# Editing a helical minibinder against a Sphingosinicella PEP-CTERM protein

The starting design was a three-helix minibinder of 78 residues that lay with its second helix across strands and loops of the target, a PEP-CTERM protein-sorting domain-containing protein from Sphingosinicella. All structures and outcomes here were computed from predicted interfaces, not measured.

Target sequence: MRKVLNKVLPAMTALATVGMATSAHAALVNTWSFEVTSVFSNSVFENNDGTPVITDERLEWGPVNGVKSAIGVTDTPTSGSLETNGLWSLADQYYHENNILPGGTNSLLSTDLAITISLTPADPAGATLDPAFERTFNISFIETPNKLPGQTCDAGGTHGDGINVNGCADIFVFAFDSGQFDFNYDGANYSLFLFEDPAAMPSTLGFLSDEACEVANVAPGCFGFMTAENATTFAQFVLQIEGVEVPEPAVLGLFGLGLVGLGFARRRKAA

Starting binder: MTKEEREELFEELKEEAKEALEEKRDSYSGDNYNYKYSKMFRLLSQFKIKLAGLGKDYTEENADEIFEEYVEELEEII

At the centre, binder Arg42 rested on target Phe193 and Phe195, hydrogen-bonded to Gln240 and formed a salt bridge with Glu242. Binder Tyr35 and Lys39 engaged the same glutamate. Further along, binder Lys48, Ile49, Leu51 and Ala52 covered an aromatic patch formed by target Phe176, Phe207 and Phe223, which the first helix also reached.

## Trial 1: Arg42Lys and Ala52Asn

These edits replaced the central arginine and the alanine lying against target Phe207 and Phe223. With both, the predicted complex seemed far more loosely bound, and the starting design remained the parent. No reliable pose emerged. Lysine keeps the charge but may not reproduce arginine's hydrogen bonds, while asparagine may be too polar for the aromatic patch.

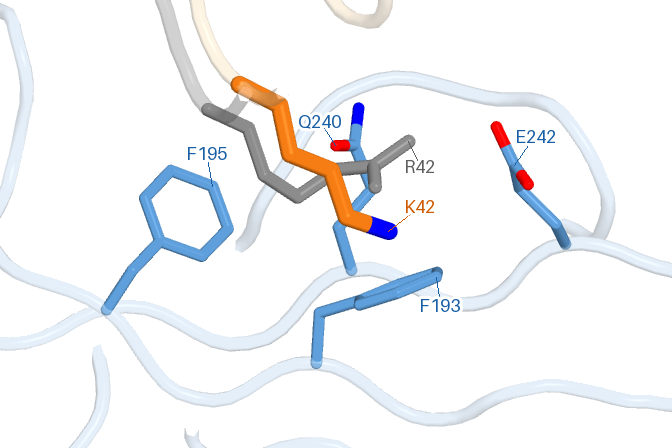
Arg42Lys laid onto the parent's pose, with the old side chain gray, the new one orange and target Phe193, Phe195, Gln240 and Glu242 blue. Only one of the repeated predictions is pictured each time, with dashes for its possible hydrogen bonds; the text counts only contacts that most of the models share.

## Trial 2: Arg42Leu and Lys48Phe

Leucine replaced the same arginine, and phenylalanine replaced a lysine touching target Phe207. The mutant was predicted to be strongly affinity-reducing and was dropped. Its placement was uncertain, but leucine, though suited to aromatic neighbours, cannot make arginine's polar bonds.

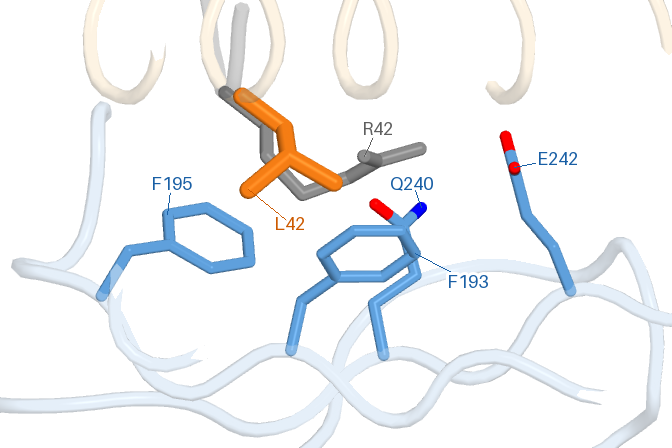
Arg42Leu superposed on the parent's pose beside target Phe193, Phe195, Gln240 and Glu242.

## Trial 3: Lys39Arg and Arg42Ile

Both original residues formed salt bridges with target Glu242. When the edits were introduced, the modelled complex was much weaker, so the parent stood. The variant had no dependable pose; apparently an arginine one turn away could not stand in for the central one.

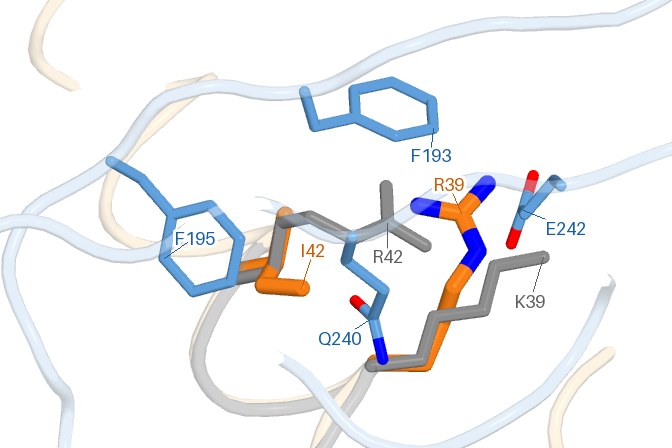
Arg42Ile and Lys39Arg overlaid on the parent's pose, with target Phe193, Phe195, Gln240 and Glu242.

## Trial 4: Lys3Leu and Phe41Leu

Binder Lys3 touched target Phe207 and Gly221, and binder Phe41 lay on target Pro198. This variant's predicted binding was stronger than the parent's, and it became the new parent.

In a shifted pose, binder Leu3 kept only target Gly221, while binder Leu41 reached target Trp88 as well as Pro198. The branched side chain may fit there better than a flat ring, although neither edit was tested alone.

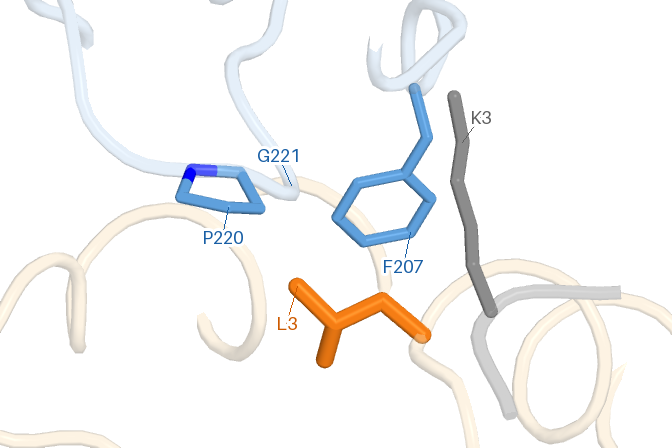
Lys3Leu near target Phe207, Pro220 and Gly221, with the old binder laid onto the new pose.

## Trial 5: Asn34Tyr and Tyr35Gln

Binder Asn34 grazed target Leu87; binder Tyr35 lay against target Asn85, Gly86 and Glu242, hydrogen-bonding to the last. The edits left the predicted hold far looser and were discarded.

The new tyrosine still only grazed target Leu87, and the glutamine lost Glu242, perhaps for lack of reach. As the binder moved, its Arg42 also lost packing against target Gln240.

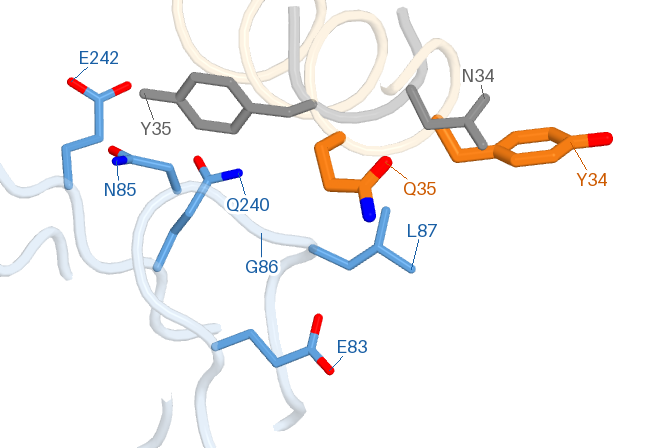
Tyr35Gln and Asn34Tyr with target Glu83, Asn85, Gly86, Leu87, Gln240 and Glu242.

## Trial 6: Lys24Val and Gly53Asp

Neither original residue touched the target consistently. With these edits, the modelled complex seemed more loosely bound, and the parent was kept. The valine made no lasting contact, but the aspartate sat near target Asp177, which binder Ile49 no longer touched. Repulsion between the carboxylates is a plausible cause.

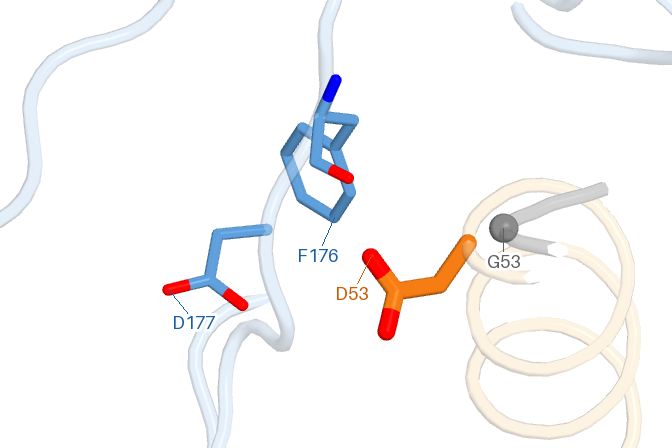
Gly53Asp beside target Phe176 and Asp177.

## Trial 7: Ala52Gly and Glu76Lys

Binder Ala52 sat against target Phe207 and Phe223, whereas binder Glu76 had no regular partner on the target. The pair was computed to be affinity-reducing and was not retained. The lysine stayed unengaged, and the glycine only brushed target Phe207, suggesting that alanine's methyl group had filled useful space.

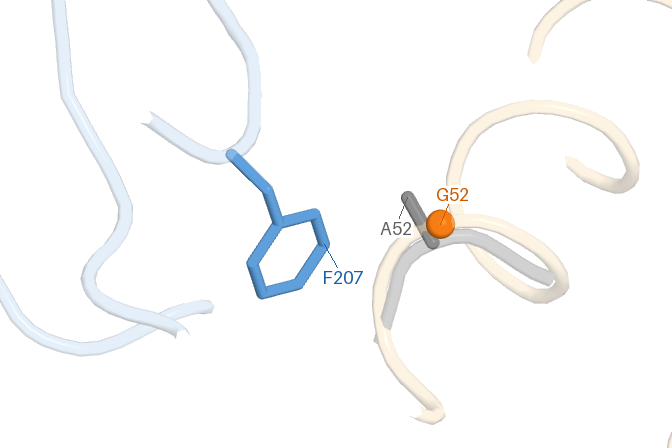
Ala52Gly at target Phe207, with the old binder superposed on the new pose.

## Trial 8: Glu16Trp and Ile49Arg

Binder Glu16 skimmed the target's N-terminus, and binder Ile49 nestled against target Phe176, Asp177 and Phe223. Once both were replaced, the predicted complex was weaker, and the parent stayed.

The tryptophan found no stable contact. The arginine kept both rings and hydrogen-bonded to the backbone of target Phe176, but binder Tyr35 lost packing on target Glu242. The new bond may not have repaid the cost of placing a charge among aromatics.

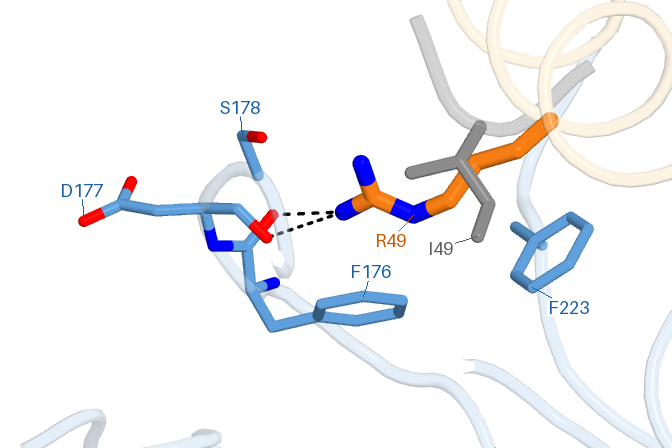
Ile49Arg among target Phe176, Asp177, Ser178 and Phe223.

## Trial 9: Glu7Phe and Glu68Ala

Binder Glu7 touched target Phe207, while binder Glu68 made no persistent contact. Predicted binding was on par with the parent's, and the edits were not carried forward. The alanine remained unengaged, the phenylalanine met target Asp210, and binder Phe10 and Lys14 picked up target Gly221 and Phe207, respectively. It looked like an even exchange.

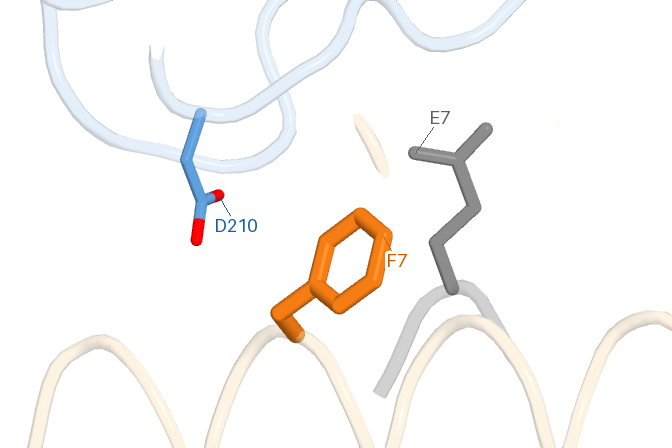
Glu7Phe beside target Asp210, with the old binder overlaid on the new pose.

## Trial 10: Leu3Lys and Leu51Ala

The two leucines touched target Gly221 and Phe207, respectively. Replacing them left the modelled hold looser, so both stayed.

Both new residues touched target Phe207, and the lysine formed a salt bridge with target Asp210. Trimming binder Leu51 may have thinned the hydrophobic packing, but gains and losses elsewhere in the shifted interface obscured the cause.

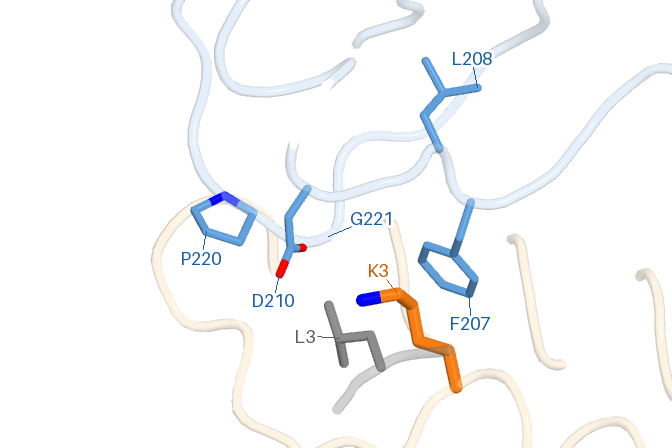
Leu3Lys with target Phe207, Leu208, Asp210, Pro220 and Gly221.

## Trial 11: Leu41Gly and Ile78Ala

Binder Leu41 lay against target Trp88 and Pro198, and the binder's terminal Ile78 touched target Leu5. With both shortened, the predicted complex seemed far more loosely bound, and the variant was set aside.

The glycine scarcely reached target Pro198, the alanine lost its contact, and binder Glu7 moved near the like charges of target Asp210 and Glu211. Lost packing and a more flexible helix could both have contributed.

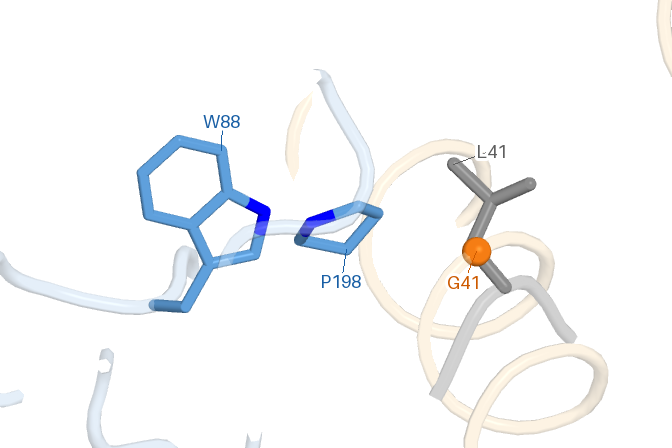
Leu41Gly beside target Trp88 and Pro198.

## Trial 12: Arg42Lys and Ser45Thr

The central arginine changed along with a serine that lightly touched target Phe195 and Glu196. The mutant was classed as strongly affinity-reducing in the prediction and was dropped. It could not be placed reliably. As in the first trial, charge alone seemed insufficient, though threonine may share the blame.

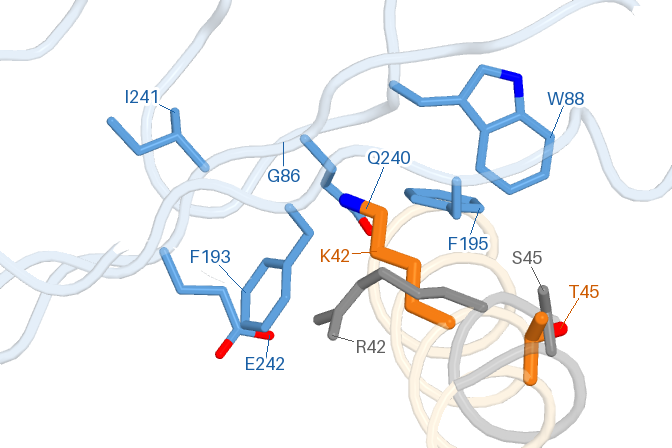
Arg42Lys and Ser45Thr laid onto the parent's pose, with target residues including Trp88, Phe193, Phe195, Gln240 and Glu242.

## Trial 13: Tyr35Lys and Gln46Glu

Binder Tyr35 hydrogen-bonded to target Glu242, and binder Gln46 rested on target Phe193. When both became charged, the computed complex was far weaker, leaving the parent in place. Without a trustworthy pose, loss of the tyrosine and a carboxylate against an aromatic ring were only possible explanations.

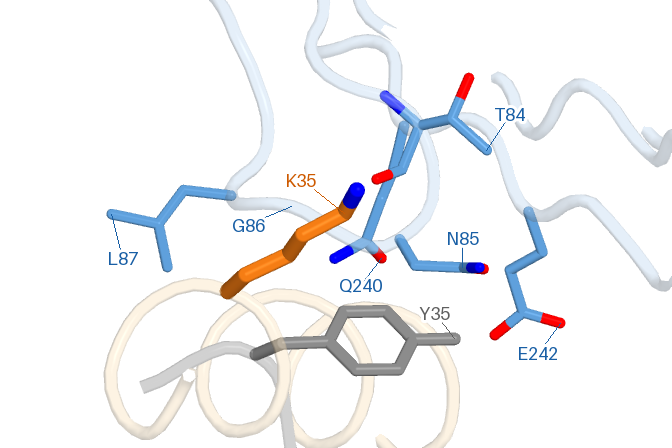
Tyr35Lys superposed on the parent's pose near target Thr84, Asn85, Gly86, Leu87, Gln240 and Glu242.

## Trial 14: Leu3Lys and Asp64Gln

Binder Leu3 touched target Gly221; binder Asp64, on the third helix, had no consistent target contact. This variant's predicted binding was far stronger than the parent's, and both edits were kept.

In the shifted pose, the lysine lay along target Phe207, Leu208 and Ser209. Binder Arg6 and Phe10 also closed on target Phe207, and binder Lys48 reached target Phe223, although binder Tyr35 lost packing on target Glu242. Fuller coverage of the aromatic patch may explain the gain. Neither edit can be credited alone: Leu3Lys had fared worse alongside Leu51Ala, and the glutamine made no contact that would explain its role.

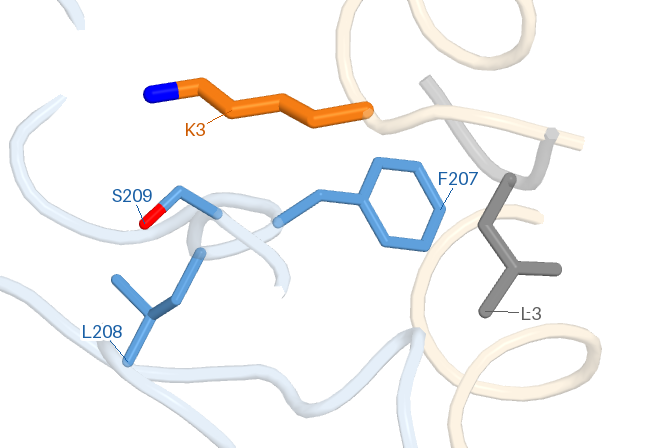
Leu3Lys against target Phe207, Leu208 and Ser209, with the old binder laid onto the new pose.

## The final design: Phe41Leu and Asp64Gln

That last variant was the best overall, with a confidently modelled interface and far stronger predicted binding than the start. With binder Lys3 restored, only two net edits remained.

Final binder: MTKEEREELFEELKEEAKEALEEKRDSYSGDNYNYKYSKMLRLLSQFKIKLAGLGKDYTEENAQEIFEEYVEELEEII

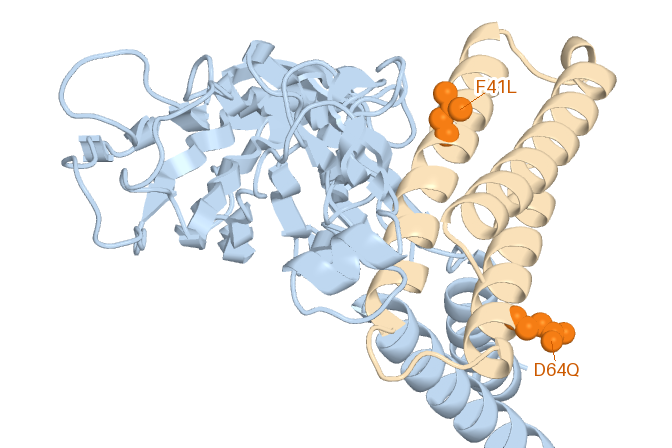
The final complex, with the target pale blue, the binder pale orange and the Phe41Leu and Asp64Gln side chains as orange spheres.

## What this target wants

Because edits came in pairs, preferences at single positions are inferences. Above all, the predictions favored arginine at binder position 42, spanning target Phe193, Phe195, Gln240 and Glu242; every variant lacking it fared far worse. Around it, they favored binder Tyr35 hydrogen-bonding to target Glu242, with binder Lys39 supplying a salt bridge, and binder Leu41 against target Trp88 and Pro198.

Over target Phe176, Phe207 and Phe223, they favored the binder's nonpolar Ile49, Leu51 and Ala52, supported by its Phe10 and the long side chains of its Lys3, Arg6 and Lys48. They disfavored binders with glycine at 41 or 52, a trimmed side chain at 51, arginine at 49, or an acid at 46 or 53, the latter beside target Asp177.